# An antibody Fv against a DUF7660 protein

The surface covered by the binder is mostly helical, with a short loop and the end of the chain alongside, and it mixes charged, polar and hydrophobic side chains. It belongs to a DUF7660 domain-containing protein from Nonomuraea glycinis.

Target sequence: MDLVTDTERIVTREDLANFVAALAAAADSPEVDEWENNNLPRFLDGLSGWLYGMRGYFVNQGLNEPEQPSWKLVGEMLAAATLYE

Starting Fv: VH: EVQLQESGPSLVKPSQTLSLTCSVTGDSISLRLWSWIRKFPGNKLEYMGYIIPFGQINYHPSLKSRISITRDTSKNQYYLQLNSVTTEDTATYYCASSFKGVWGAGTTVTVSS VL: DIVLTQSPATLSVTPGDSVSLSCRASQSVKERFHWYQQKSHESPRLLIKYISTLLSGIPSRFSGSGSGTDFTLSINSVETEDFGMYFCQQRRLYPYTFGGGTKLEIK

Structure prediction before any mutation:
């Protein structure tokens, strides 16, 4: 799956559910070997680290950090958790 | 299979801006974490910063005021810009894929009057 | 910043010897600890990730061990192609840092 392209399609809760299902299918396939964070403890640690650094994500784009996450932002953080350290 | 190649000037004068390009083949830069690392004379390594697919960029705190890392996904390239260089920035500069553990060949940049 | 201290700075050995290289972190890096090799005239390459996981193609004579703050790279029966620089790296807390290196050289 293409994490950037697939997260760009997320608008609704149903879009996010479909994205997460695809991410789960990728995790259950040889594709998971391309993830830096390819086991549950490392994935959750990566997600936590990304959340702590989330202000930087918005600041680097010249944006304000939103008070509430969009469905798209939730998809983006889950995708980032596969790689983030 | 993944290959990285640095390009740019080998000599830069103090106070100028150092600009380097990393060309990537065998993988898409939109899918990975991509880094710049430099090696000083005397074998000291410094992790300068990285960029990930979702636009998050982390820079070494000592470089934060003068470093920029950017990318062009259509060319499969990413870039280092280091402003206001001094002789202390003389080093070999590497681009690297942290996940694959693969580094470019390195490009030596001398900062000299 | 987390400081990684490698020892010894230089290790002179005869091929066939077994050796251990030490790296100590100033605070815990948990499992996010890695070893790189840089031979003369080459770029660094990753040998071992997450303390003990050998990269594909790395000979089984290399092994990594340790936890928390104290880590060891072991080479059982050094071969002539093993001479060069070895660096440890942590990626637990930003900024990510490297050790100062150990030079493995022929006696």

Binder residues are labelled heavy or light and numbered sequentially along each chain, not by an antibody scheme. The structures and binding effects, however plausible, are all computed and have not been measured. Each design applies substitutions to the running best, initially the starting Fv, which cannot be placed on the target with confidence.

## Around the target's glutamates

Design 1 changes L to R at heavy position 31 and is predicted to stabilize the complex. The Fv now settles into a pose, with heavy R31 just reaching target E34 and L83. A positive charge plausibly suits this acidic neighborhood better than leucine, although such faint contacts hardly explain the gain. This design becomes the running best.

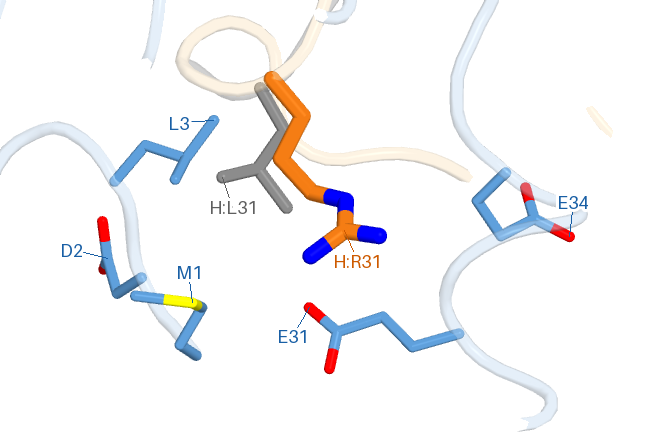
L to R at heavy position 31, with the old side chain in gray, the new one in orange, and target residues including D2, E31 and E34 in blue. In every panel, a dashed line is a polar contact in that particular model; a bond that most other predictions lack is treated as absent in the text.

Design 2 combines L to H at heavy position 33, F to G at heavy position 99 and R to Q at light position 91. The modelled interface is about as good as before. Heavy F99 lies against target E34, W35 and E36, whereas glycine only grazes E36. Light Q91 gives up the salt bridge to target E85, and heavy position 33 remains marginal. Elsewhere, heavy Y50 loses target Y84, but heavy I52 picks it up and the heavy F54 backbone hydrogen-bonds to target W50. These shifts may offset the losses. Design 1 remains the running best.

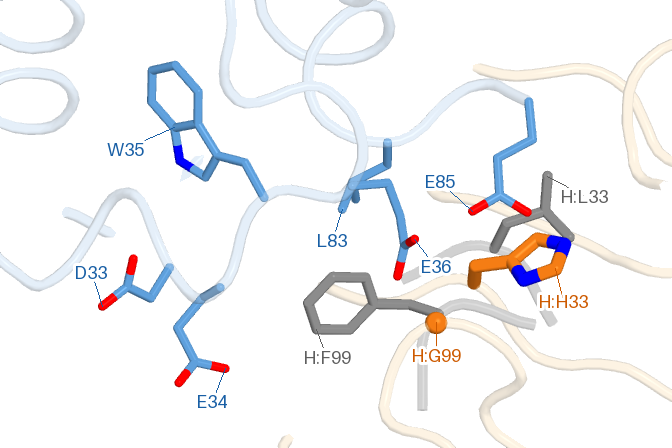
F to G at heavy position 99 and L to H at heavy position 33, with target E34, W35, E36, L83 and E85.

Design 3 makes G to A at heavy position 55, Y to K at light position 50 and Y to W at light position 96. The set is computed to be unfavorable and is dropped. No reliable pose remains. In the running best, light Y50 hydrogen-bonds to target E36 and rests against E36 and R42, while the other two positions make only glancing contact. Lysine removes that ring and could be repelled by target R42, but either of the enlarged side chains might also be responsible.

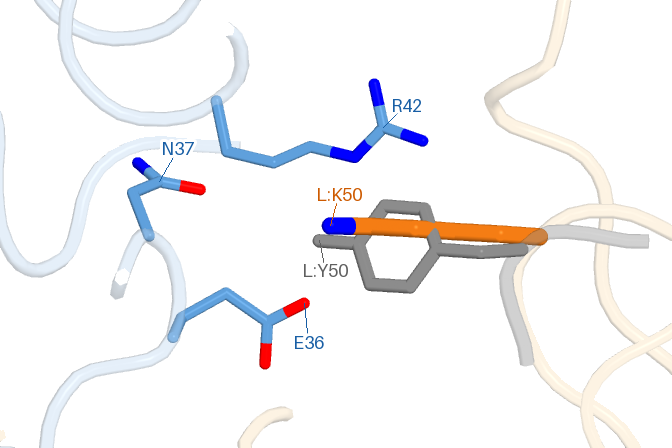
Y to K at light position 50, with target E36, N37 and R42.

Design 4, with R to M at heavy position 32 and R to Y at light position 91, is expected to be a far weaker binder. It has no dependable placement and is discarded. Heavy R32 ordinarily holds target E34 through a salt bridge and a hydrogen bond to its backbone, and light R91 pairs with target E85. Both replacements are uncharged. Since design 2 tolerates losing light R91, suspicion falls more on heavy position 32, though a bulky tyrosine may bring its own cost.

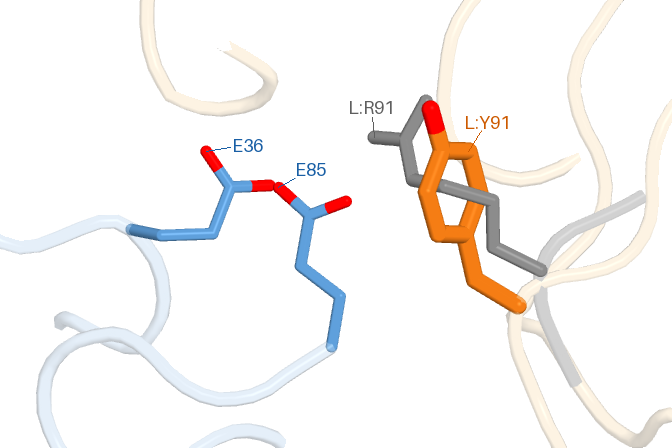
R to Y at light position 91, with target E36 and E85.

## The heavy chain and the helical face

Design 5 introduces I to F at heavy position 52 and L to Y at light position 93, and the modelled interface improves. Heavy I52 meets only target L83, but phenylalanine spreads across target A80, L83 and Y84, while heavy Y50 stops packing against that tyrosine. Light position 93 has no consistent contact with either side chain. Broader hydrophobic coverage by heavy F52 is a plausible explanation, though the substitutions are not tested apart. Both enter the running best.

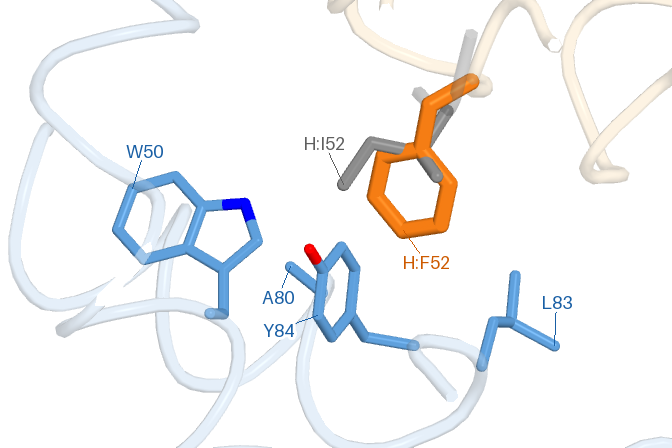
I to F at heavy position 52, with target W50, A80, L83 and Y84.

Design 6 pairs R to Y at heavy position 32 with I to T at heavy position 57. It is predicted to destabilize the complex greatly and is set aside. The pose becomes uncertain, leaving no new contacts to inspect. Tyrosine cannot reproduce the salt bridge from heavy R32 to target E34, whereas heavy I57 bonds to target N60 through its backbone, which threonine could also do. The missing arginine therefore seems the likelier cause.

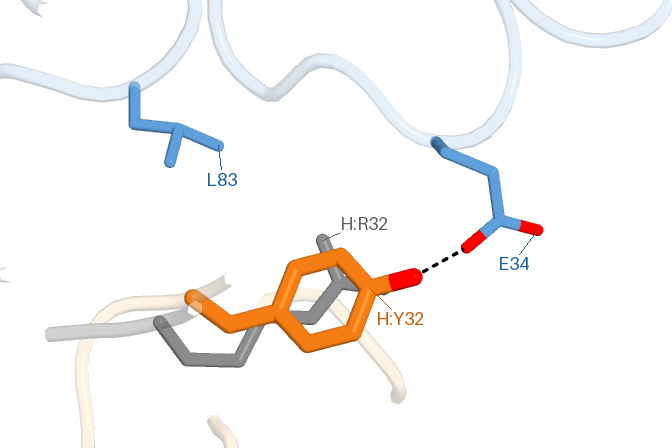
R to Y at heavy position 32, with target E34 and L83.

Design 7 carries Q to H at heavy position 56 and R to N at light position 92, a combination computed to be roughly neutral. Heavy Q56 only skims target W50 and Y57. Histidine nestles against target W50 and Y84 and hydrogen-bonds to W50 and the G53 backbone, while heavy F54 gains contact with target E76. Light N92, however, loses the salt bridge to target D45. Gains on one chain may cancel the loss on the other, and neither substitution is kept.

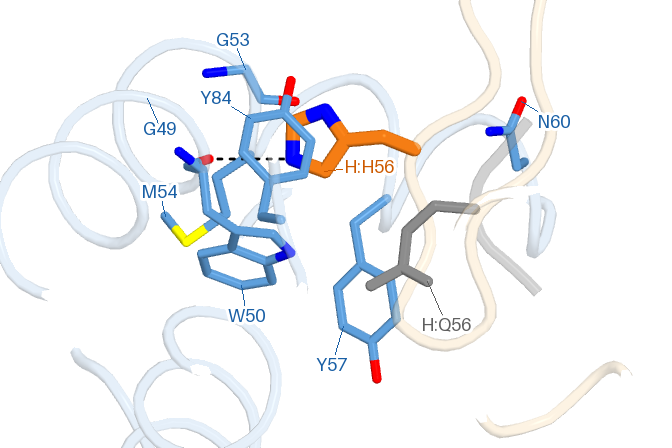
Q to H at heavy position 56, with target W50, G53, Y57 and Y84.

## Near target E34, R42 and D45

Design 8 makes R to L at heavy position 31 and E to D at light position 31. The modelled interface deteriorates sharply, so the running best stands. In design 5, heavy R31 forms a salt bridge with target E34, and light E31 forms one with target R42. Leucine cannot make the first, and the shorter aspartate may fail to reach for the second. No trustworthy pose survives, which echoes the starting Fv with its heavy L31, but both substitutions could contribute.

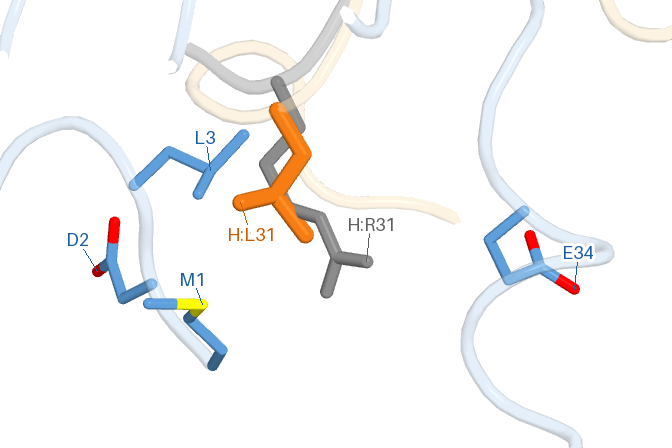
R to L at heavy position 31, with target M1, D2, L3 and E34.

Design 9 has a single substitution, R to K at light position 32, and is expected to be a weaker binder. Lysine keeps the salt bridge to target D45 but loses the hydrogen bonds to target N37 and the R42 backbone. New packing between heavy F52 and target W50 does not make up the difference. Charge alone appears insufficient here: arginine's branched end can donate hydrogen bonds to several partners across a wider span. Light R32 stays.

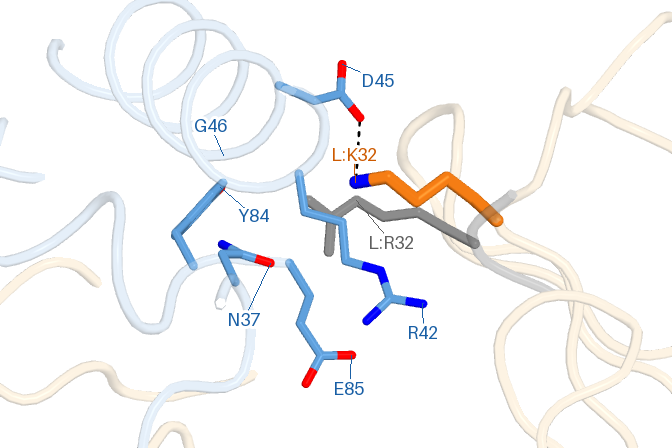
R to K at light position 32, with target N37, R42 and D45.

Design 10 changes Y to F at light position 50, leaving predicted stability essentially unchanged. The ring still rests on target R42, but the hydrogen bond and packing with target E36 disappear, as does the bond from heavy S98 to target E85. The hydroxyl thus seems dispensable, perhaps because water can satisfy the glutamate about as well. The running best keeps its tyrosine.

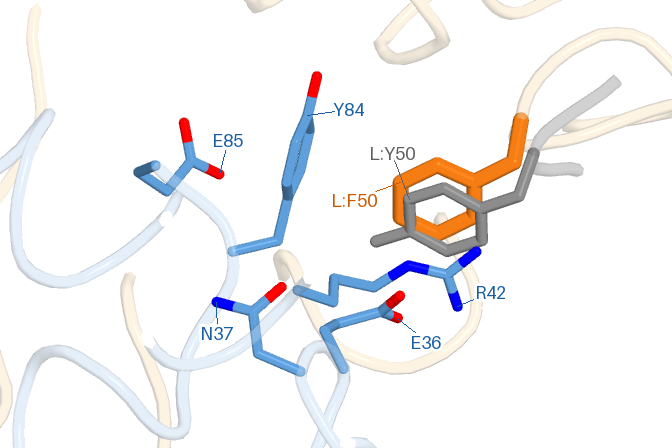
Y to F at light position 50, with target E36, N37 and R42.

## The target's chain ends and the neighboring loop

Design 11 brings together L to F at heavy position 33, P to I at heavy position 53 and Y to H at light position 96. The combination is computed to be favorable. Heavy F33 reaches target Y84, where leucine has no lasting contact. Heavy I53 sits against target L3, V4 and A80, whereas proline only brushes V4 and L83. Heavy F54 trades target L3 and A80 for E76, and light H96 loses tyrosine's hydrogen bond to the target E85 backbone. Fuller hydrophobic packing probably outweighs the losses, though no substitution is isolated. All three are carried forward.

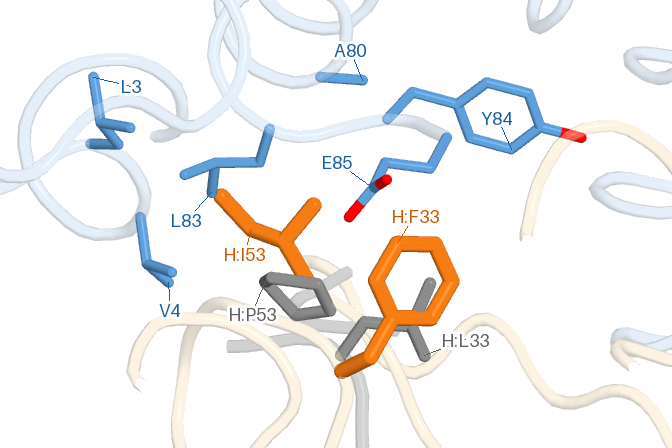
P to I at heavy position 53 and L to F at heavy position 33, with target L3, V4, A80 and Y84.

Design 12 applies F to N at heavy position 99, R to S at light position 32 and Y to W at light position 50. Together they are predicted to destabilize the complex. Serine forfeits light R32's hydrogen bond to target N37 and its salt bridges to target D45 and E85. Light W50 keeps a hydrogen bond to target E36 and packs more broadly, and heavy position 99 moves from target E34 to E36. Given design 9, losing the arginine is the most plausible cost. Design 11 remains the running best.

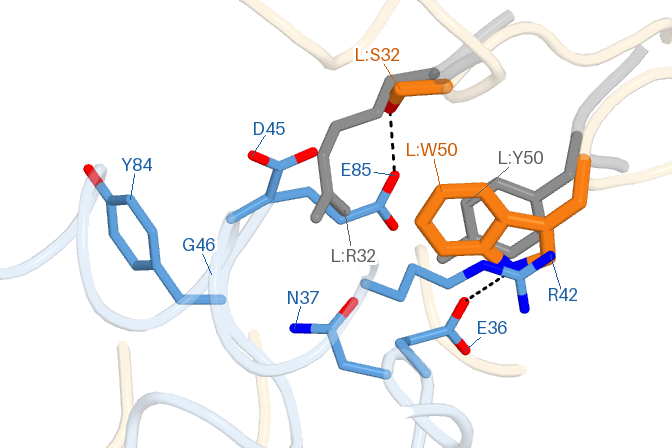
Y to W at light position 50 and R to S at light position 32, with target E36, N37, R42, D45 and E85.

## The heavy loops at target N60 and E34

Design 13, with I to T at heavy position 57 and K to L at light position 30, is expected to be a stronger binder. Where isoleucine offers only a backbone bond, heavy T57 both hydrogen-bonds to and packs against target N60. The heavy G55 backbone also bonds to that asparagine, and heavy Q56 switches its hydrogen bond from target W50 to the G53 backbone. Light L30 gives up a salt bridge to target D45, so the richer polar network may account for the gain. Both substitutions join the running best.

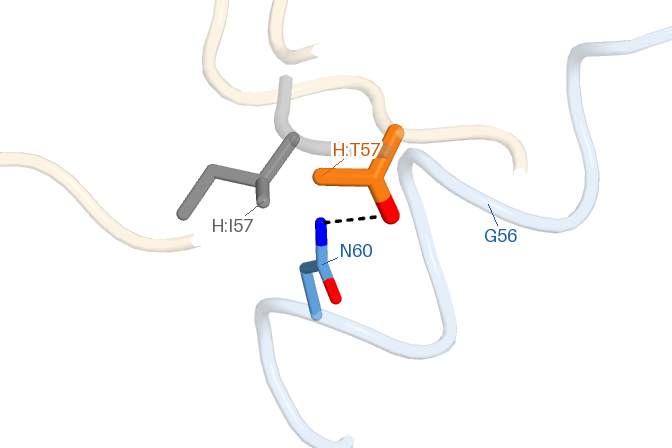
I to T at heavy position 57, with target G56 and N60.

Design 14 makes R to Y at heavy position 32 alone, and the modelled interface deteriorates. Tyrosine hydrogen-bonds to target E34 and leans on target L83, but the salt bridge and the bond to the E34 backbone are gone. This suggests that a neutral donor cannot replace the charge pairing, in keeping with designs 4 and 6. Heavy R32 is retained.

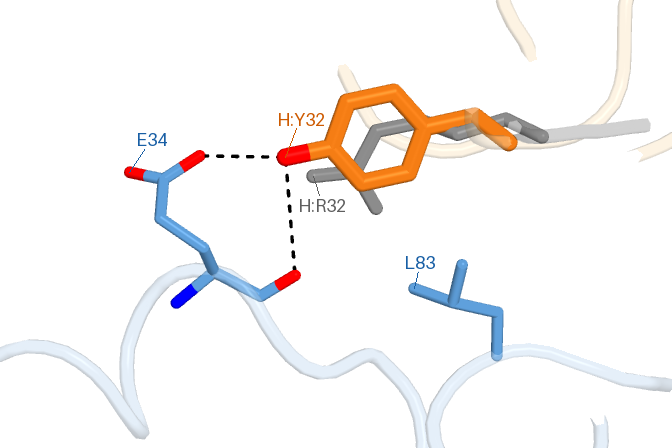
R to Y at heavy position 32, beside target E34 and L83.

Design 15 changes Q to Y at heavy position 56, which is computed to be unfavorable. Both side chains lie against target W50 and Y57, but tyrosine lacks the bond to the target G53 backbone. Heavy G55 and T57 also lose their hydrogen bonds to target N60, and heavy F54 leaves target Y57. The large ring may displace the loop, whereas the smaller histidine of design 7 is accommodated. The substitution is not adopted.

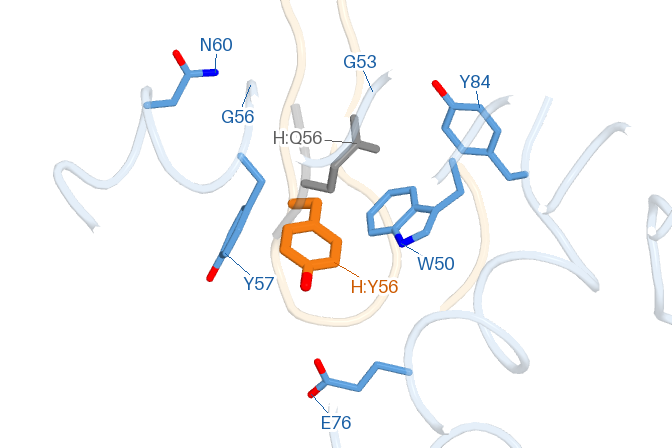
Q to Y at heavy position 56, with target W50, G53, Y57 and N60.

## The whole interface

The overall best is design 13: VH: EVQLQESGPSLVKPSQTLSLTCSVTGDSISRRFWSWIRKFPGNKLEYMGYIFIFGQTNYHPSLKSRISITRDTSKNQYYLQLNSVTTEDTATYYCASSFKGVWGAGTTVTVSS VL: DIVLTQSPATLSVTPGDSVSLSCRASQSVLERFHWYQQKSHESPRLLIKYISTLLSGIPSRFSGSGSGTDFTLSINSVETEDFGMYFCQQRRYYPHTFGGGTKLEIK

It differs from the start by heavy R31, F33, F52, I53 and T57, and light L30, Y93 and H96. It is expected to be a far stronger binder than the starting Fv, although its interface is predicted with only moderate confidence.

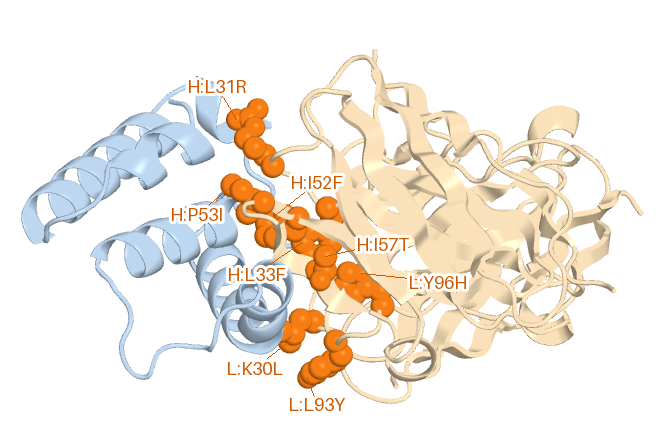
The final complex, with the target in pale blue, the binder in pale orange and side chains that differ from the start as orange spheres.

The predictions favor a hydrophobic patch on the heavy chain: aromatic rings at heavy positions 33 and 52 against target Y84 and its neighbors, isoleucine at heavy position 53 against target L3, V4 and A80, and the unvaried heavy F54 alongside. Next to this patch they favor modestly sized polar residues, with heavy Q56 bonding to the target G53 backbone and heavy T57 to target N60. Most of these gains come from combined substitutions, so individual contributions are inferred.

On the acidic surface, the best-supported preferences are arginine at heavy position 32, for target E34, and at light position 32, for target N37 and D45. Heavy position 31 also favors arginine over leucine. Light E31, R91 and R92 add complementary charges, and either tyrosine or phenylalanine serves at light position 50 against target R42. The predictions argue against removing the charge at heavy position 32, replacing light R32 even with lysine, and placing a ring as large as tyrosine at heavy position 56.